Side-chain substitutions in a minibinder against a Flavobacteriales glycosyltransferase

The target, a glycosyltransferase from a Flavobacteriales bacterium, has the sequence MYFISHRGNINGPLPEKENNPDNIKDVLKTYDVEIDVWFSNSEWYLGHDEPQYKIDFDFLLHPKLWLHAKDLVTLTELLKYSKHLHIFSHISDPVILTSRGIPWVYPGYPINNYTICVMPERTNNYNEDQLKNCLGICSDYIKDYYSKFR

The starting binder, a 93-residue miniprotein, has the sequence MDEFLEIVREKMKDKDPKKTEDSVEATYKNKNGEASLSVVIAGGFVYILLKFQGFIALFSQANLKKGNAKDQVEFKVSYNLQVFDALKKLLLQ

Backbone model:
């Protein structure tokens, strides 16, 4: 089962640490991590609403990273390396597929043993049996889910 | 149903797509690789799958029973075409 930290959060949202490369490196010791990626001015960055933290491309090669491309330029640049990266993009869909065909399901929509359940803490639609049956969970509170379902 | 299929066919006509009663698919392939945009109408939904080099680039869907379905289909097909064109440019490099 995948346990995916949302932006490097483990025990609730910490906006000042979200997408921070040093924090992500620490979190990767235990969890998979979803990060927000930008390609801007021929440089790579992490950040939710805009480029915040400059990184080297090699940072993105970690096998436990789930790479959220934040715009068209970033998506097309990352796709050049699809063989080595795990990539997805999202606009408004309740369910998307990652570059590896994994369903990434936003809160409140139907889940099953093939899907990543995204931030289940934002809804009351799921019971424990549904959550433990998923392929994985992505959460700001991933420490709790890891302790419960590992 | 027929109105949503007509929207998709019109949006994709310049790509010389393969068409069925329920689907439209455009493919671009050269020596550097392949990109495809597939649109399927099934079960009250439009499903849009964009692939590049055998990997999924983008997946979108629209519920045709929603009041904003026409706007959603038009927006999502147009955005996926924009990505498809960008992917074609990568194959031309």
């Amino acid at each position: 089962m995948y346990f995916i930290s949302h932006r490097g959060n483990i025990n609730g949202p910490l906006p000042e640490k979200e997408n921070n490369p040093d924090n992500i490196k620490d979190v990767l010791k235990t969890y998979d991590v979803e990060i927000d990626v930008w390609f801007s001015n021929s440089e790579w960055y992490l950040g939710h609403d805009e480029p915040q933290y400059k990184i080297d491309f090699d940072f993105l090669l970690h096998p436990k990273l789930w790479l959220h491309a934040k715009d068209l330029v970033t998506l097309t640049e990352l796709l050049k390396y699809s063989k080595h990266l795990h990539i997805f993009s999202h606009i408004s869909d309740p369910v998307i597929l990652t570059s590896r065909g994994i369903p990434w399901v936003y809160p409140g929509y139907p889940i099953n043993n093939y899907t990543i359940c995204v931030m289940p803490e934002r809804t009351n639609n799921y019971n424990e049996d549904q959550l433990k049956n998923c392929l994985g969970i992505c959460s700001d509170y991933i420490k709790d889910y890891y302790s419960k379902f590992r | 149903m027929d109105e949503f299929l007509e929207i998709v066919r019109e949006k994709m006509k310049d790509k010389d797509p393969k068409k069925t009663e329920d689907s439209v698919e455009a493919t671009y392939k050269n020596k550097n690789g392949e990109a495809s945009l597939s649109v399927v109408i099934a079960g009250g939904f439009v499903y849009i799958l964009l692939k590049f080099q055998g990997f999924i680039a983008l997946f979108s869907q629209a519920n045709l029973k929603k009041g904003n379905a026409k706007d959603q289909v038009e927006f999502k097909v147009s955005y996926n075409l924009q990505v498809f064109d960008a992917l074609k440019k990568l194959l031309l490099q």

The target site comprises a helical face bearing Leu72, Leu75, Thr76, Leu79 and Lys80, a strand running from Val95 to Thr98, and loops bearing Ser89, Ile91, Asp93 and Ser99. The binder meets it mainly with its fifth strand and second helix. On the strand, binder Ile56 forms a backbone hydrogen bond with target Ser99; on the helix, binder Lys76 forms a salt bridge with target Asp93.

All structures and effects described here come from computation, not experiment. Each design is made by substituting binder residues in the working design, the best so far, and is compared with it.

The first design is Ile56→Ser/Phe59→Met/Val83→Trp. Ile56 lies against target Leu97 and Ser99, Phe59 against target Ile96 and Leu97, and the helical Val83 against target Leu72. The combination is predicted to be strongly deleterious, and no reliable complex emerges. Losing nonpolar surface on the strand or adding bulk on the helix could be responsible, but the effects cannot be separated.

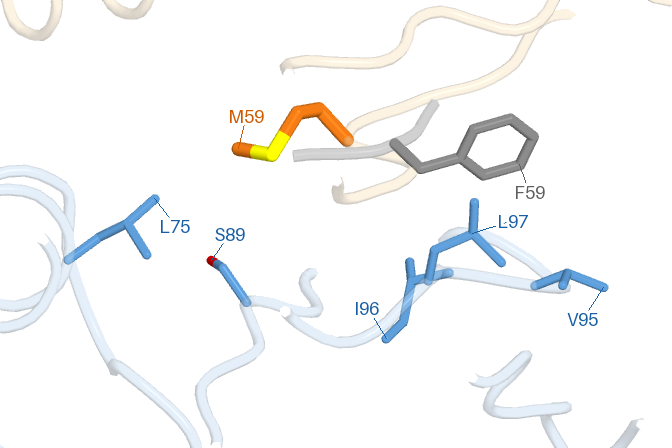
Phe59→Met near target Val95, Ile96 and Leu97, with the old side chain gray, the new one orange and target residues blue. Dashes in these pictures mark polar contacts in a single prediction; some don't hold up in repeat predictions, and the text doesn't count them.

Phe59→Tyr alone adds a hydroxyl to the ring that rests on target Ile96 and Leu97. This too is predicted to be strongly deleterious, leaving the binder's placement uncertain. The nonpolar surroundings probably offer the hydroxyl neither room nor a partner.

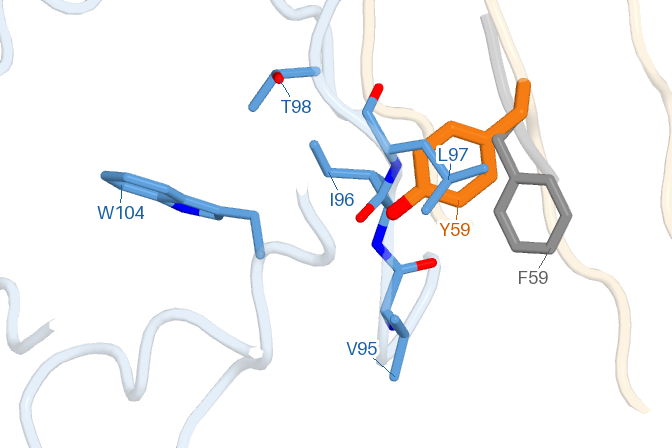
Phe59→Tyr overlaid on the earlier pose, with target Val95 to Thr98 and Trp104.

Gln82→Phe replaces a helix residue that only grazes target Leu72. The effect is predicted to be neutral, and the working design stands. The ring does settle against Leu72, so an added nonpolar contact need not bring an advantage.

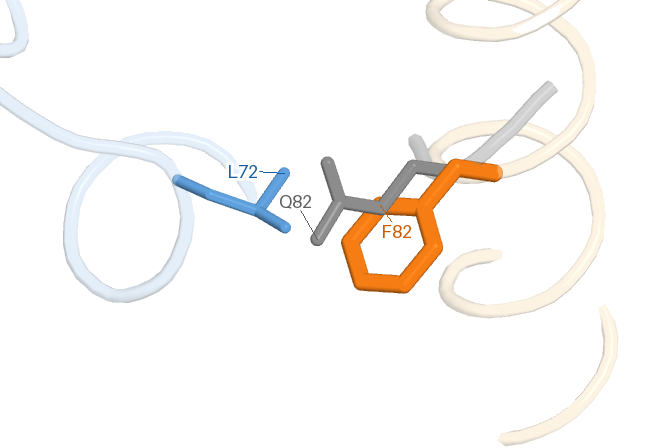
Gln82→Phe beside target Leu72.

Farther along the helix, Leu90 lies against target Lys80. Leu90→Trp is predicted to be strongly deleterious, with no dependable binding mode. The broad, rigid indole may be the wrong shape for this spot.

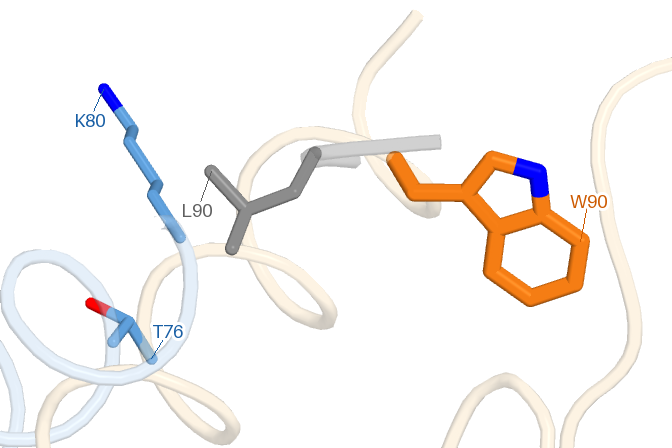
Leu90→Trp overlaid on the earlier pose, with target Thr76 and Lys80.

Ser60→Lys lengthens a strand residue that makes glancing contact with target Asp93. The substitution is predicted to be strongly deleterious, and the complex cannot be modelled with confidence. Although the charges are complementary, lysine may be too long for the space, and binder Lys76 already pairs with that aspartate.

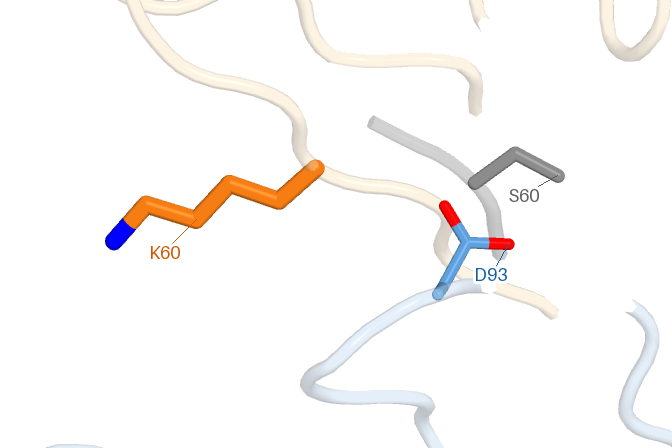
Ser60→Lys overlaid on the earlier pose, with target Asp93.

Glu6→Lys reverses a charge in the first helix, at a position with no persistent target contact. It is predicted to be beneficial and enters the working design. Lys6 also stays clear of the target, while binder Ala86 now meets target Thr76. The effect is presumably indirect, and the contacts do not reveal its cause.

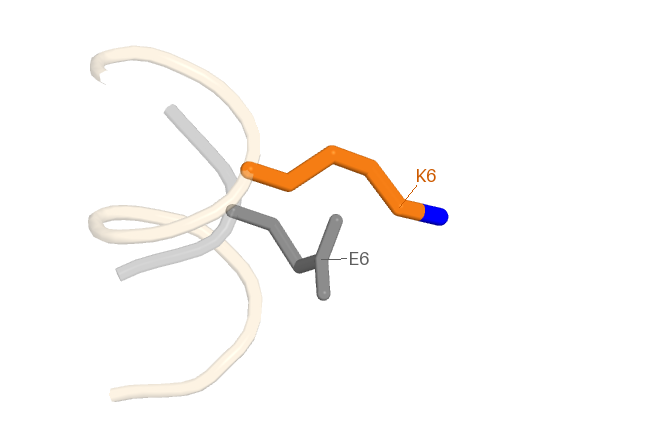
Glu6→Lys, with no target residue near enough to draw.

Phe59→Trp enlarges the ring lying on target Ile96 and Leu97. The change is predicted to be strongly deleterious, again without a credible pose. Together with the tyrosine result, this suggests a snug nonpolar site that accepts phenylalanine but not a larger ring bearing a polar group.

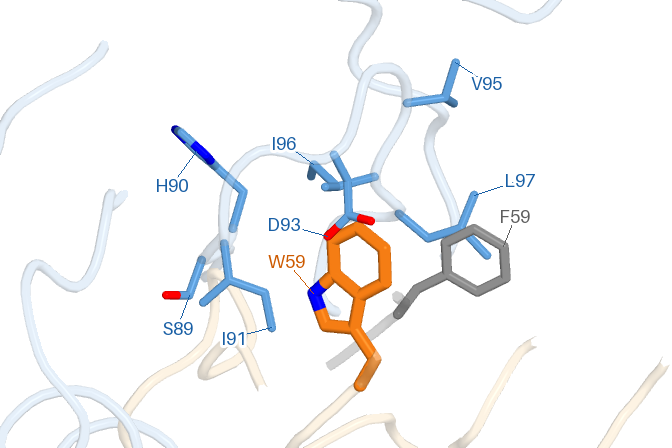
Phe59→Trp overlaid on the earlier pose, with target Ser89, Ile91, Ile96 and Leu97 among the residues shown.

Phe55→Tyr/Leu58→Ala/Gln61→Met alters the fifth strand. Phe55 touches target Ser82 and Lys83, Leu58 touches target Ser89, and the backbone of Gln61 hydrogen-bonds to target Asp93. The set is predicted to be neutral and is not kept. Tyr55 additionally reaches target Arg100, Ala58 loses its contact, and Met61 rests on target Pro94 while keeping the backbone bond, which needs no particular side chain. Binder Phe59 also meets target Val95, and binder Ser60 bonds to Asp93. Gains and losses may cancel.

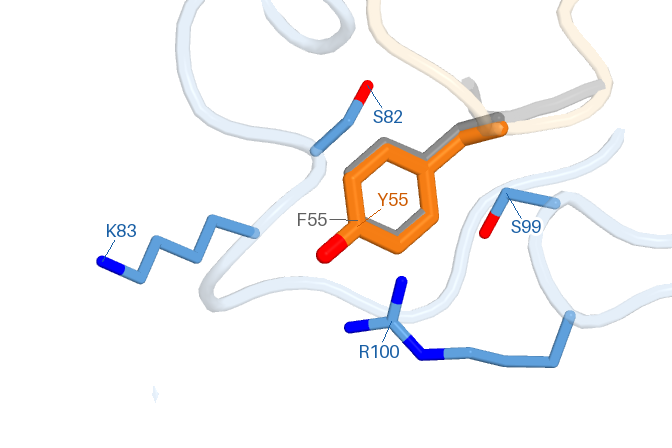
Phe55→Tyr with target Ser82, Lys83, Ser99 and Arg100.

In Phe52→Tyr/Leu90→Tyr, the replaced residues are Phe52, on the fourth strand against target Leu79, and Leu90, against target Lys80. The pair is predicted to be strongly beneficial, and both substitutions are carried forward. Tyr52 only brushes target Leu79 and Ser82, whereas Tyr90 lies on target Thr76 and Lys80 and hydrogen-bonds to the Thr76 backbone. Binder Val83 gains contact with Thr76, and binder Leu58 leaves target Ser89. A narrower ring with a hydroxyl at its tip may fit where tryptophan did not, although neither tyrosine is tested alone.

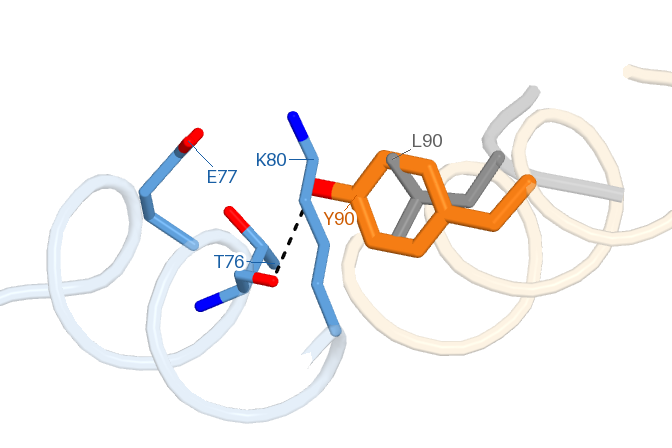
Leu90→Tyr with target Thr76, Glu77 and Lys80.

Ala57→Gly/Glu74→Lys removes a methyl group that rests on target Leu79 and reverses the charge of a helix residue with no lasting target contact. The result is predicted to be strongly deleterious. Gly57 scarcely reaches target Leu75 and Leu79, and Lys74 stays out of contact. Binder Phe55, Gln61 and Phe75 lose their packing against target Ser82, Pro94 and Ile91, respectively. Glycine may leave a cavity and loosen the strand, but the charge reversal could also contribute.

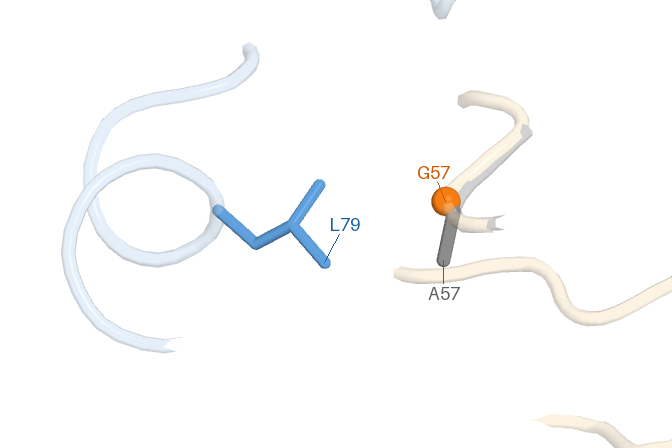
Ala57→Gly beside target Leu79.

Asp2→Glu/Lys15→Tyr/Asn80→Ala changes the first helix, a loop and the second helix, all at positions without regular target contact. This design is predicted to be beneficial and becomes the working design. The new residues likewise remain off the interface, though binder Ser60 gains a hydrogen bond to target Asp93. Alanine favors helices more than asparagine does and may steady the fold, but the contacts identify no responsible substitution.

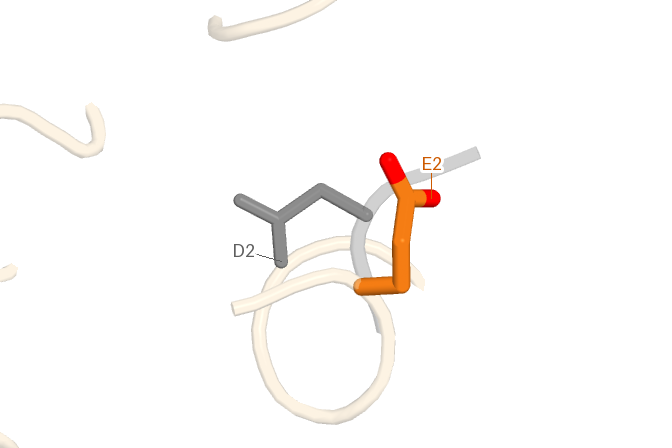
Asp2→Glu, with no target residue within drawing range.

Tyr52→Thr/Ala86→Asn replaces a ring that skims target Leu79 and Ser82 and a small helix residue set against target Thr76. Together they are predicted to be strongly deleterious. Thr52 no longer holds any contact, while Asn86 still touches Thr76. Binder Val83 loses Thr76, and binder Tyr79 loses its hydrogen bond to the backbone of target Leu72. The larger, polar asparagine may displace the helix, or the missing ring may have supported the fold.

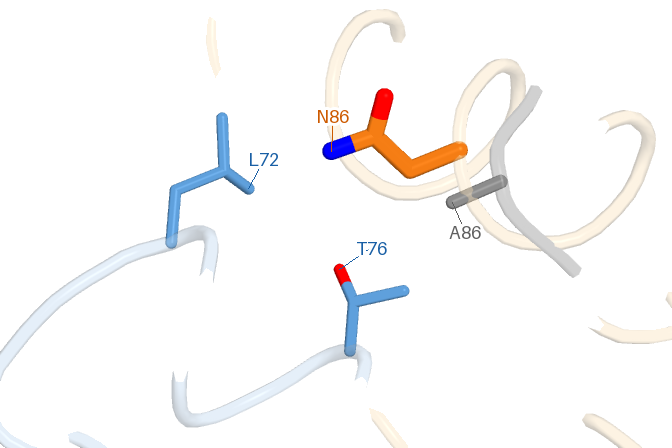
Ala86→Asn with target Leu72 and Thr76.

Leu87, on the second helix, sits against target Leu79. Leu87→Asn is predicted to be strongly deleterious and yields no trustworthy pose. Asparagine is similar in size, so the likely cost is placing a polar amide against a hydrocarbon surface.

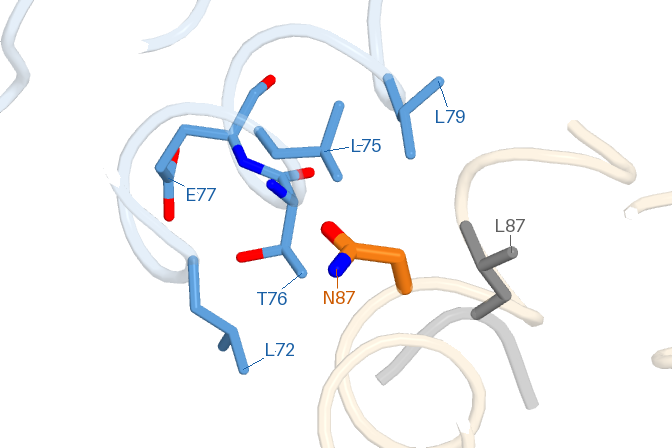
Leu87→Asn overlaid on the earlier pose, with target Leu72, Leu75, Thr76, Glu77 and Leu79.

Leu87→Ile changes the branching of the same side chain facing target Leu79. It is predicted to be neutral, and leucine stays. Ile87 keeps the contact, and binder Leu91 now reaches target Leu79 and Lys80. In exchange, the binder loses the Tyr79 hydrogen bond and the packing of Gln82 on target Leu72 and of Val83 on target Thr76. Nonpolar character seems to matter more here than exact shape.

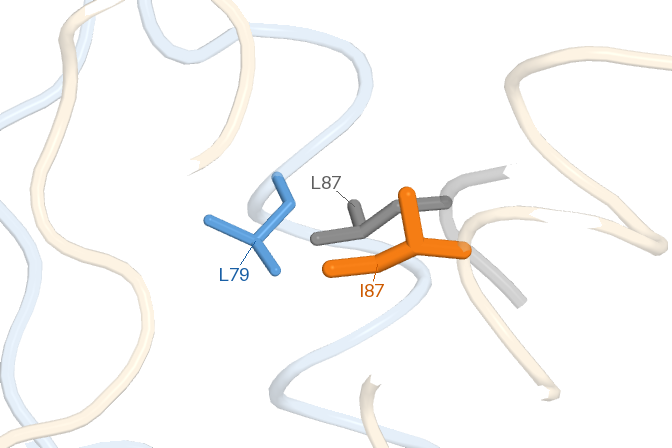
Leu87→Ile beside target Leu79.

Tyr79→Arg/Gln82→Ile changes neighboring turns of the second helix. Tyr79 lies against target Leu72 and Ile91 and hydrogen-bonds to the Leu72 backbone, while Gln82 also touches Leu72. The design is predicted to be strongly deleterious. Arg79 makes only marginal contact with target Leu72, Ser89 and Ile91. Ile82 still meets Leu72, but binder Val83 loses target Leu72 and Leu75. Since position 82 tolerates phenylalanine, the likelier cause is the flexible, charged arginine replacing a ring between nonpolar residues, though it is not tested alone.

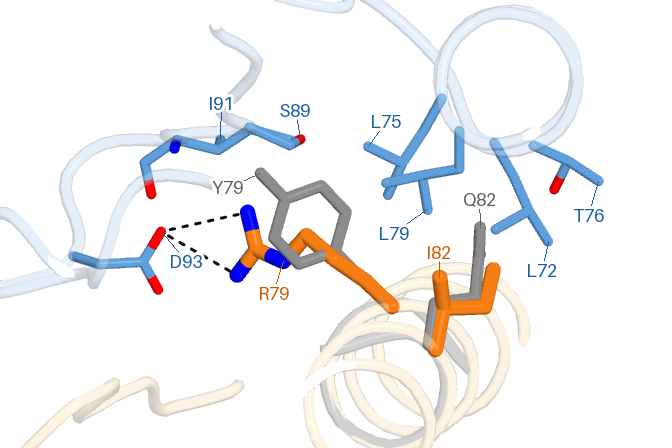
Tyr79→Arg/Gln82→Ile with the old binder overlaid on the new pose, showing target Leu72, Leu75, Ser89 and Ile91 among others.

The best design therefore carries Asp2→Glu/Glu6→Lys/Lys15→Tyr/Phe52→Tyr/Asn80→Ala/Leu90→Tyr. It is predicted to be a large improvement on the starting binder, with a confidently modelled interface. Its sequence is MEEFLKIVREKMKDYDPKKTEDSVEATYKNKNGEASLSVVIAGGFVYILLKYQGFIALFSQANLKKGNAKDQVEFKVSYALQVFDALKKYLLQ

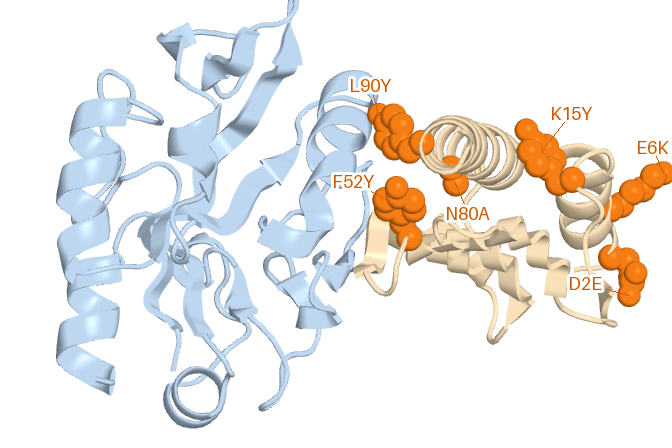
The whole complex, with the target pale blue, the binder pale orange and the side chains that differ from the start as orange spheres.

Against this target, the predictions favor a strand and a helix that together cover the nonpolar surface and satisfy the polar groups around it. On the binder strand, they favor phenylalanine at 59 against target Ile96 and Leu97, and serine at 60 beside target Asp93. Less directly, they support keeping Ile56 against target Leu97 and Ala57 against target Leu79. Backbone hydrogen bonds from binder positions 56 and 61 hold the strand in the model.

On the binder helix, they favor leucine or isoleucine at 87 against target Leu79. Designs with combined substitutions point to tyrosines at 79 and 90, each pairing ring contact with a hydrogen bond to the target backbone, and to the compact Val83 and Ala86 against the target helix. The salt bridge from binder Lys76 to target Asp93 is present in both the starting and best designs but is untested. Binder position 82 is tolerant, and substitutions away from the interface can help.

The predictions disfavor tyrosine or tryptophan at binder position 59, lysine at 60, asparagine at 87 and tryptophan at 90. With less certainty, they also argue against glycine at 57, arginine at 79 and asparagine at 86.